# Designing a minibinder against a mycobacterial oxidoreductase

A tyrosine on a helix of the target, an oxidoreductase from Mycobacteriaceae, offers its broad ring to a 66-residue minibinder. Nearby, the binder pairs its first strand with a target strand, while its second strand follows the target's N-terminal segment. All structures and outcomes described here are computed predictions, untested by experiment.

Target sequence: MTPVQVDLRTEAGVSALYQKATADGRRLDAVAINAGIGRAGRFVDGDLHEDLAIVDLNVRSTVHLARLVLGDMVDRGSGRVLFTSSTVAAMPGSHQSIYNASKSFVQSFAEALHDEIRDTGVTVTALMPGPVDTAFFTRAKMRNTPVGGPLPKDDPADVARQGYEAMMRGDRKVVASSLMSKALGAVNTVLPDGVKARMNRLIARPMGR

Starting binder: SKRNVAFIFPPSEDGAPFLGLDKELYEELLKVKGNPAAVVVEVDEDDTFEEVTEKVRKKVEDYLKQ

A model of the two together, with the target as the first chain:
């Protein structure tokens, strides 16, 4: 299939994507769902339509695609699905409240689905990247934050490789991050939610504010 | 045997890593075509990740040449 452009923020866009991907009776053996946008800043200062677009893309489209893809795979008794979560899924996201919450949703959803369909021959993998060094997304919005600036970031190609290989193995999850990012994630799992929210604010807030 | 693998790309780089695309090619795709793209590639059982990503790259490059 050639690349297909749709608006995944809409129900019609998701339906059109799936119809094109399965056209002429094509069966999908593996699907990597990498829907994810975010923004930095205080929730009350943000644009409501931008925040709702994050929910529509990160959450609603993921649920819709999952129902279409997994419905067919479970009926066939074969398939592999990857959802892109994040290491921030366990972290209340002060100054990234919608984004972090959306990744918590995706993480919890993926893990629940993995268990529900365990005996069907179908697998669900949660890919948990840490901060990724992408100049496109960090230059205008987050370069003046610790996570967009001085903190260590992972190579996108290495994250992608780990995600693909884990999906093809049928692993439940993969933390696709550097040793430093894995250490931060481990510390984060033992801290109270209030502390995690304060830590996220410090790494996501524009420096000098 | 062959498998159909679908990659659904985010509208921006800040979500998840691009499976099989370099950043420059993905940015061109978004500029010319807008909204998130999806691509389906046929992979062989013994394809390496690099071979899979080359298949995705070729489909995107051919699409952009139209």
């Amino acid at each position: 299939m050639t690349p297909v452009q749709v608006d995944l923020r809409t129900e019609a866009g998701v339906s059109a994507l799936y119809q094109k991907a399965t056209a002429d009776g094509r069966r999908l053996d593996a699907v990597a769902i990498n829907a994810g946008i975010g923004r930095a800043g205080r929730f009350v200062d943000g644009d409501l339509h931008e925040d709702l677009a994050i929910v529509d893309l990160n959450v609603r489209s993921t649920v819709h695609l999952a129902r279409l893809v997994l419905g067919d795979m479970v009926d066939r008794g074969s398939g592999r699905v990857l959802f892109t979560s994040s290491t921030v899924a366990a972290m209340p996201g002060s100054h990234q409240s919608i984004y972090n919450a959306s990744k918590s949703f995706v993480q919890s959803f993926a893990e629940a689905l993995h268990d529900e369909i365990r005996d069907t021959g179908v697998t669900v993998t949660a890919l948990m990247p840490g901060p990724v060094d992408t100049a496109f997304f960090t230059r205008a919005k987050m370069r003046n934050t610790p996570v967009g600036g001085p903190l260590p970031k992972d190579d996108p190609a290495d994250v992608a490789r780990q995600g693909y290989e884990a999906m093809m193995r049928g692993d439940r999850k993969v933390v696709a991050s550097s040793l430093m990012s894995k250490a931060l994630g481990a510390v984060n799992t033992v801290l109270p939610d209030g502390v995690k929210a304060r830590m996220n604010r410090l790494i996501a807030r524009p420096m000098g504010r | 045997s062959k498998r159909n693998v679908a990659f659904i790309f985010p509208p921006s780089e800040d979500g998840a890593p691009f499976l099989g695309l370099d950043k420059e090619l993905y940015e061109e795709l978004l500029k010319v075509k807008g909204n998130p793209a999806a691509v389906v590639v046929e992979v062989d059982e013994d394809d390496t990740f690099e071979e899979v990503t080359e298949k995705v790259r070729k489909k995107v490059e051919d699409y952009l040449k139209q």

Each round makes substitutions in the current lead, the best binder so far, and only an improved variant replaces it.

## 1. Glu27Asp and Lys59Tyr

Binder Glu27, in helix 2, has no lasting target contact, and Lys59, in helix 3, grazes target Met1 and Pro3. Together, Glu27Asp and Lys59Tyr are predicted to be affinity-neutral. Asp27 stays clear of the target, while the tyrosine packs against both residues with no net benefit.

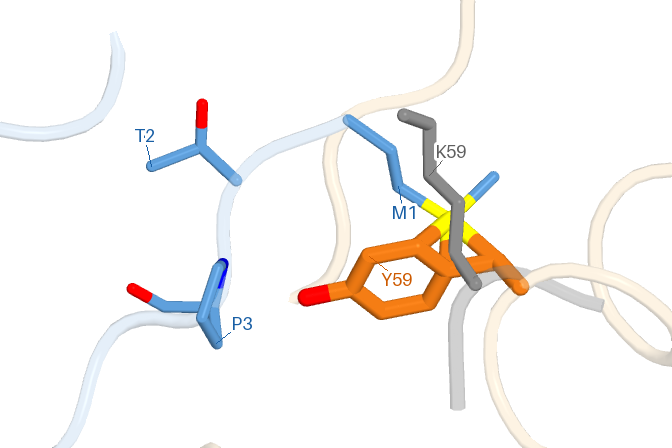
Lys59Tyr beside target Met1, Thr2 and Pro3, with the old side chain gray, the new one orange and the target blue. Each close-up shows one of several predicted models, with close polar atoms joined by dashes; some don't hold up in repeat predictions, and the text doesn't count them.

## 2. Lys59Ile

For Lys59Ile alone, replacing the lysine that skims target Met1 and Pro3, predicted binding is higher, and the variant becomes the current lead. Isoleucine touches them just as lightly, so contacts do not explain the gain. A compact, uncharged side chain may suit these nonpolar neighbours.

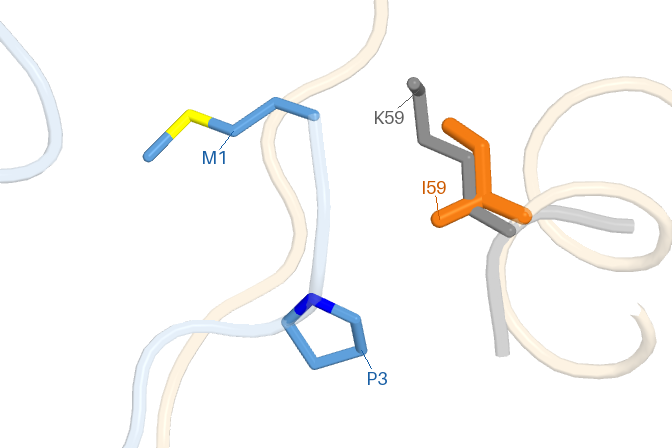
Lys59Ile with target Met1 and Pro3.

## 3. Ile8Ala

Binder Ile8, in strand 1, nestles against target Leu17, Val31, Ile33 and Leu65. The computed verdict on Ile8Ala is destabilizing for binding. Alanine keeps the backbone hydrogen bonds to target Ala32 and Asn34 but loses all four packing contacts, probably leaving a hydrophobic pocket unfilled.

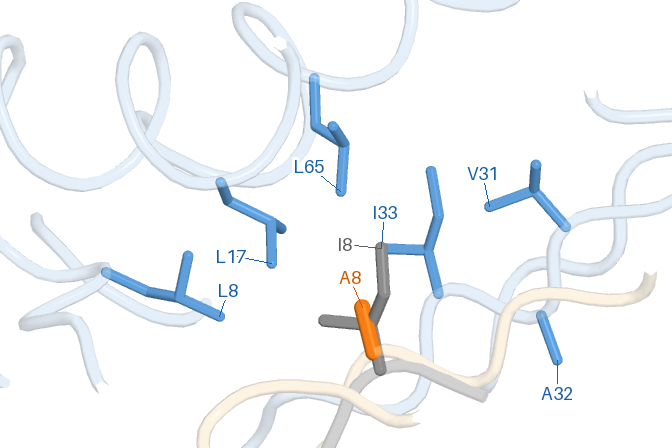
Ile8Ala among target Leu17, Val31, Ile33 and Leu65.

## 4. Val52Thr

Binder Val52, in helix 3, rests on target Tyr164. With Val52Thr, modelled binding deteriorates relative to the current lead. Threonine keeps the packing and adds a hydrogen bond to the tyrosine, but that bond may not repay the cost of taking a hydroxyl out of water.

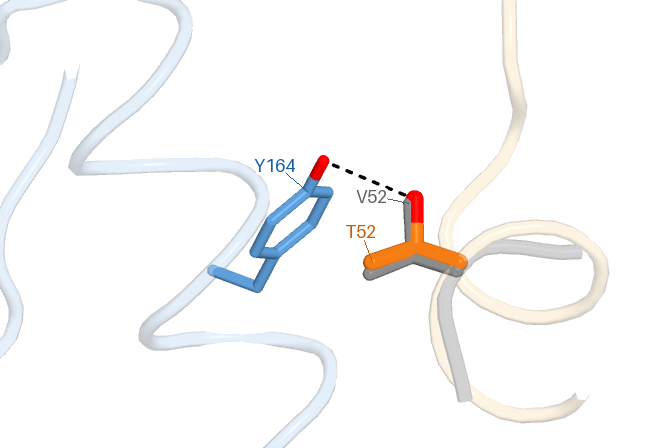
Val52Thr against target Tyr164.

## 5. Pro36Leu

Binder Pro36, in the loop before strand 2, brushes target Pro3, Val4 and Gln5. Pro36Leu is predicted to reduce affinity. Leucine packs on Pro3 and Val4, but binder Val39 and Val40 lose their packing on target Pro3 and Met1, respectively. Proline's rigidity may help position the strand.

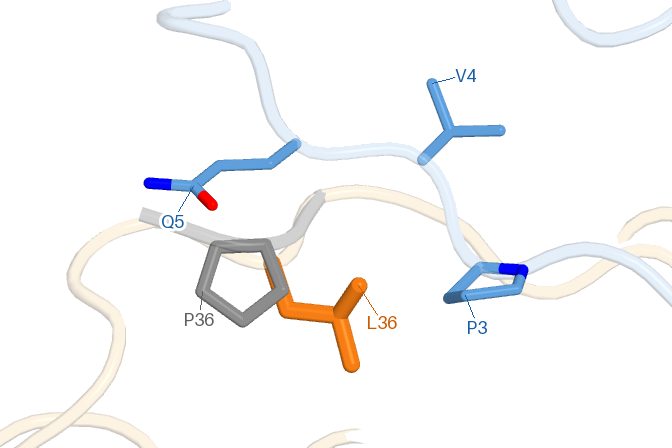
Pro36Leu near target Pro3, Val4 and Gln5.

## 6. Lys2Glu, Phe18Leu and Gln66Glu

Binder Phe18, in helix 1, lies against target Asn34, Leu82, Leu127 and Ala160; Lys2 and Gln66 merely graze target Asp29 and Thr2, respectively. For Lys2Glu, Phe18Leu and Gln66Glu combined, expected binding is lower. The glutamates remain peripheral, and leucine only just reaches Ala160. Losing the ring's packing is a plausible cause, though not an isolated one.

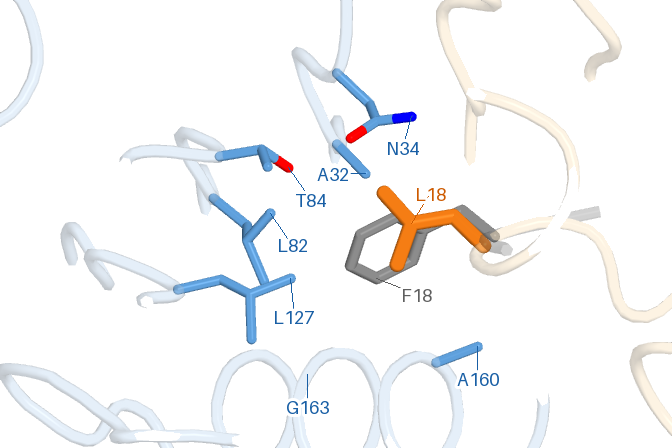
Phe18Leu with target Asn34, Leu82, Leu127 and Ala160.

## 7. Ala38Val and Val39Ala

In strand 2, binder Ala38 packs on target Val4 and Leu17, and Val39 covers target Pro3. Ala38Val with Val39Ala is predicted to destabilize binding severely. Val38 keeps the backbone bond to Val4 but packs only on Leu17, while Ala39 scarcely reaches Met1 and Pro3. Crowding at one position, lost coverage at the other, or both may be responsible.

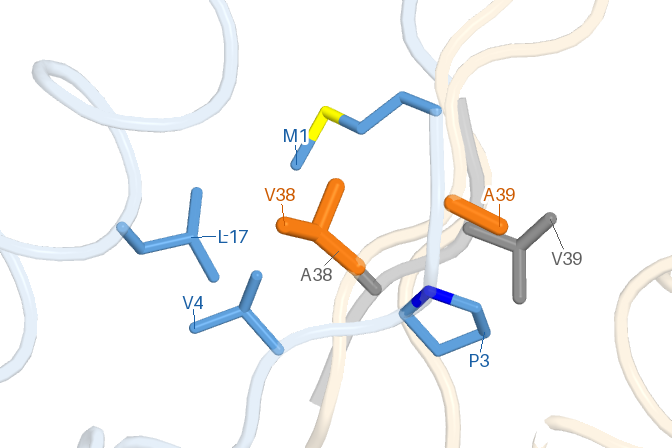
Ala38Val and Val39Ala along target Met1, Pro3, Val4 and Leu17.

## 8. Phe9Tyr and Tyr63Glu

Binder Phe9, in strand 1, lightly touches target Leu8 and Asn34. Tyr63, in helix 3, packs on target Thr2 and Pro3 and hydrogen-bonds to Gln5. With Phe9Tyr and Tyr63Glu, predicted binding falls below the current lead's. Tyr9 remains marginal, and Glu63 keeps the packing but loses the hydrogen bond, which may contribute.

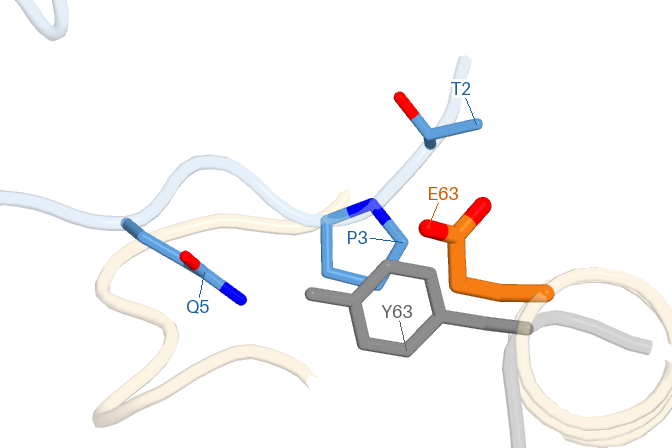
Tyr63Glu beside target Thr2, Pro3 and Gln5.

## 9. Phe18Glu and Tyr63Val

Phe18Glu and Tyr63Val remove two binder rings, one from the largely hydrophobic patch around target Leu82 and Leu127, the other from target Thr2, Pro3 and Gln5. The pair is modelled as affinity-reducing. Glu18 exchanges its packing for a hydrogen bond to target Tyr99, and Val63 retains only Pro3. Either loss could outweigh the new bond.

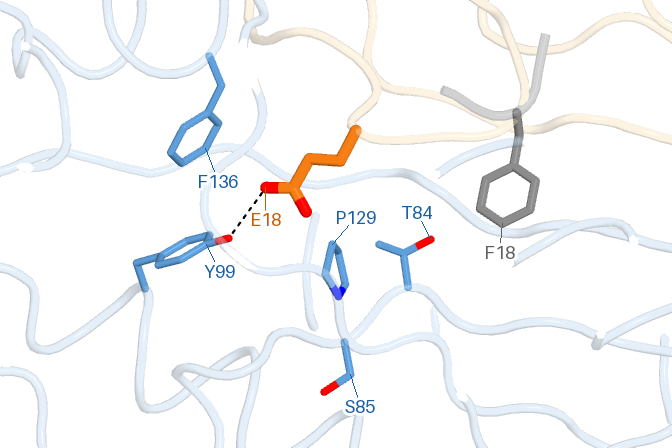
Phe18Glu near target Thr84, Ser85, Tyr99, Pro129 and Phe136, with the old binder laid onto the new pose.

## 10. Pro11Val

Binder Pro11, in the loop after strand 1, sits against target Leu57. For Pro11Val, computed binding is lower. Valine finds no persistent partner despite being nonpolar, suggesting that proline's ring holds the loop where it can reach the leucine.

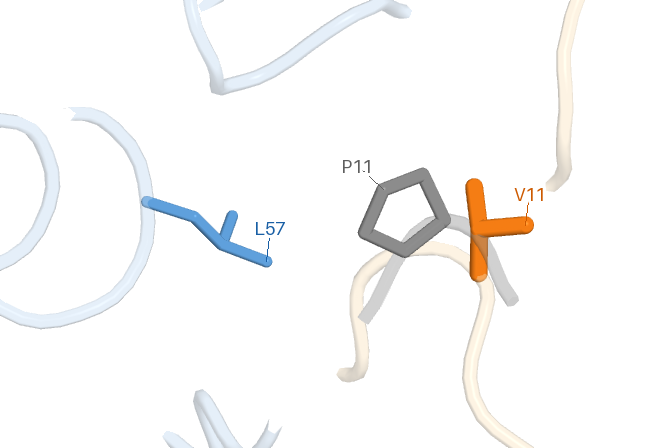
Pro11Val and target Leu57.

## 11. Arg3Lys, Pro17Glu and Val39Ile

Binder Arg3, in strand 1, contacts target Asp29 and Met168, close to the like-charged Arg80. Pro17, in helix 1, meets target Pro156, and Val39 meets target Pro3. Arg3Lys, Pro17Glu and Val39Ile are together predicted to be neutral for binding. Lys3 keeps only Asp29, while Glu17 and Ile39 retain their predecessors' partners. Small effects could be cancelling.

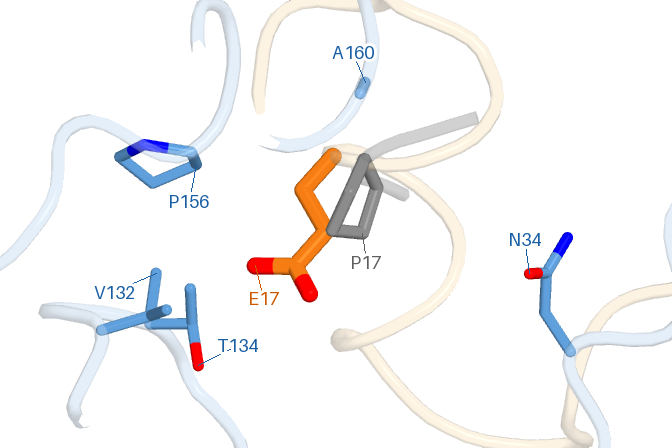
Pro17Glu with target Thr134, Pro156 and Ala160.

## 12. Phe49Glu and Tyr63His

Binder Phe49, in helix 3, spans target Ala160, Arg161 and Tyr164, while Tyr63 engages target Thr2, Pro3 and Gln5. With Phe49Glu and Tyr63His, modelled binding deteriorates sharply. Glu49 loses Ala160 and forms no salt bridge with Arg161; His63 keeps only Pro3. A charge probably substitutes poorly for a ring beside Tyr164, although both changes may contribute.

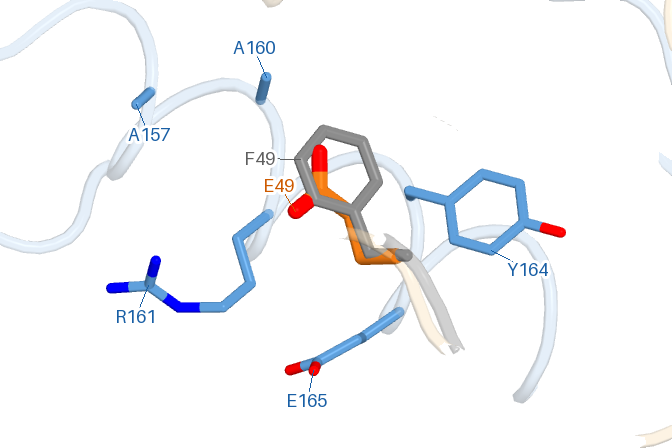
Phe49Glu against target Ala160, Arg161 and Tyr164.

## 13. Ala6Gly, Phe9Leu and Val39Ile

Binder Ala6, in strand 1, packs on target Leu28 and Val31, Phe9 grazes target Leu8 and Asn34, and Val39 rests on target Pro3. Ala6Gly, Phe9Leu and Val39Ile are jointly predicted to enhance affinity, giving a new current lead. Glycine keeps only the backbone bonds to target Ala30 and Ala32, Leu9 stays marginal, and Ile39 still covers Pro3. Elsewhere, binder Ile8, Pro11 and Ala37 gain packing, hinting at a better overall fit that cannot be credited to any one substitution.

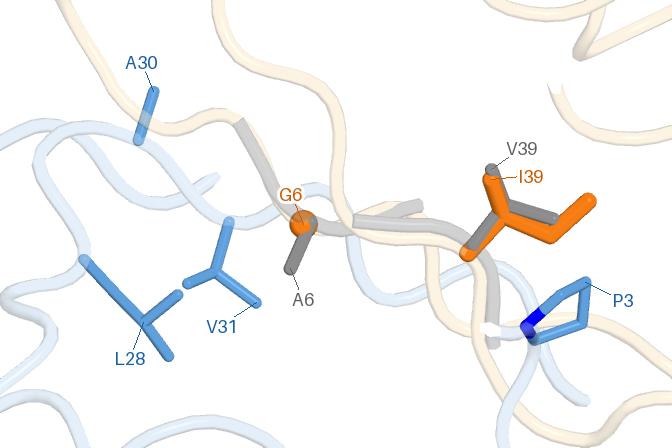
Ala6Gly and Val39Ile with target Pro3, Leu28, Ala30 and Val31.

## 14. Gly6Ala and Pro17Glu

Binder Gly6 offers only backbone bonds to target Ala30 and Ala32, and Pro17 touches target Pro156. For Gly6Ala with Pro17Glu, predicted binding is higher, and both are carried forward. Alanine's methyl again packs on target Leu28 and Val31, while Glu17 adds target Thr134 to its Pro156 contact. Either could help, though Pro17Glu brought no net gain in the combination of round 11.

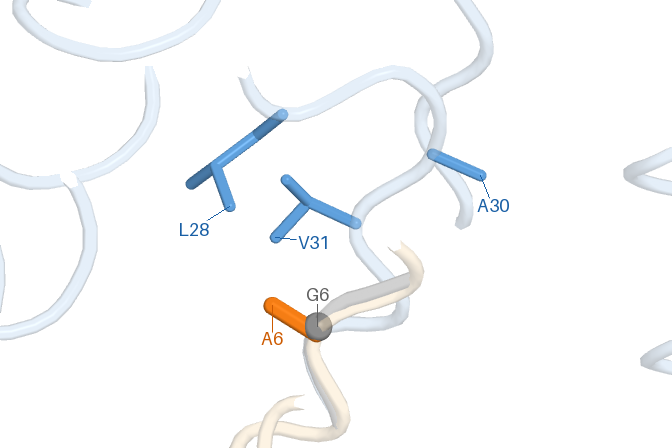
Gly6Ala beside target Leu28, Ala30 and Val31.

## 15. Pro10Glu and Phe18Met

Binder Pro10, just after strand 1, contacts target Asn34, and Phe18 now lies against target Asn34 and Thr84. Pro10Glu with Phe18Met is computed to destabilize binding. Glu10 packs on target Ala35 and forms a salt bridge with Arg139, while Met18 shifts to target Pro156 and Ala160. Both leave Asn34, and the loss of two rigid side chains may cost more than the bridge returns.

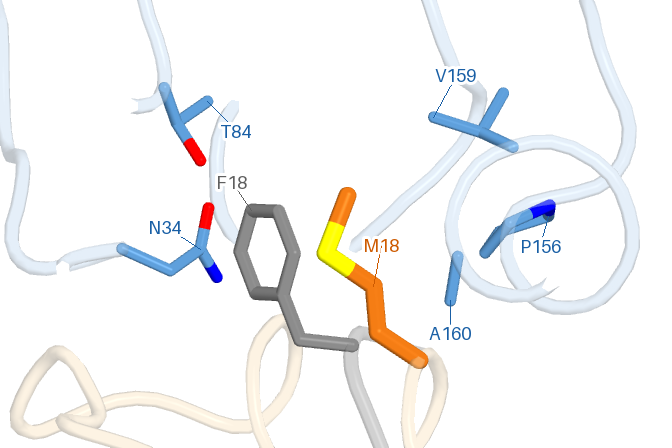
Phe18Met among target Asn34, Thr84, Pro156 and Ala160.

## 16. Gly15Tyr

Binder Gly15, in helix 1, makes no sustained target contact. With Gly15Tyr, predicted binding falls far below the current lead's. Tyrosine finds no partner either, and binder Glu17 loses target Thr134. Contacts explain little of so large a drop; the ring may disturb the binder's own conformation.

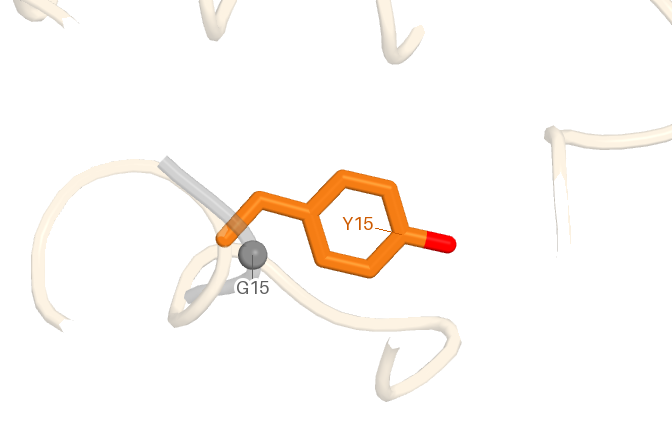
Gly15Tyr, with no target residue close enough to be drawn.

## What the predictions favor

The best design is that of round 14, carrying Phe9Leu, Pro17Glu, Val39Ile and Lys59Ile. It is predicted to bind far better than the starting binder, with a confidently modelled interface.

Final binder: SKRNVAFILPPSEDGAEFLGLDKELYEELLKVKGNPAAIVVEVDEDDTFEEVTEKVRKIVEDYLKQ

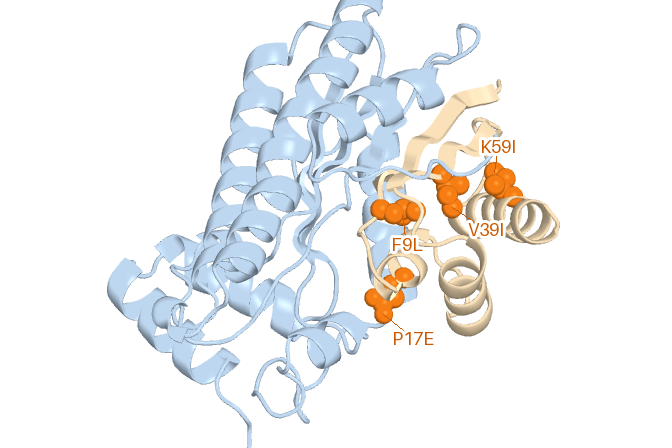
The final complex, with the target pale blue, the binder pale orange and side chains that differ from the start as orange spheres.

The predictions favor two paired binder strands, one along target Asp29 to Asn34 and the other at target Val4. Binder position 8 needs a substantial aliphatic side chain for the pocket of target Leu17, Val31, Ile33 and Leu65, while positions 6 and 38 accommodate alanine. Target Tyr164 is best met by nonpolar partners: binder Phe7, Phe49 and Val52. Target Pro3 suits binder Ile39, Ile59 and Tyr63, the last also bonding to target Gln5. Binder Glu13, Asp14 and Glu50 form salt bridges with target Arg139 and Arg161, though their value is not tested separately.

The models also favor keeping binder Pro11, Gly15 and Pro36 and, less certainly because they change only alongside other residues, the rings at 18, 49 and 63. They argue against emptying the hydrophobic pocket, adding bulk at position 15, or trading nonpolar side chains for an extra hydrogen bond or salt bridge.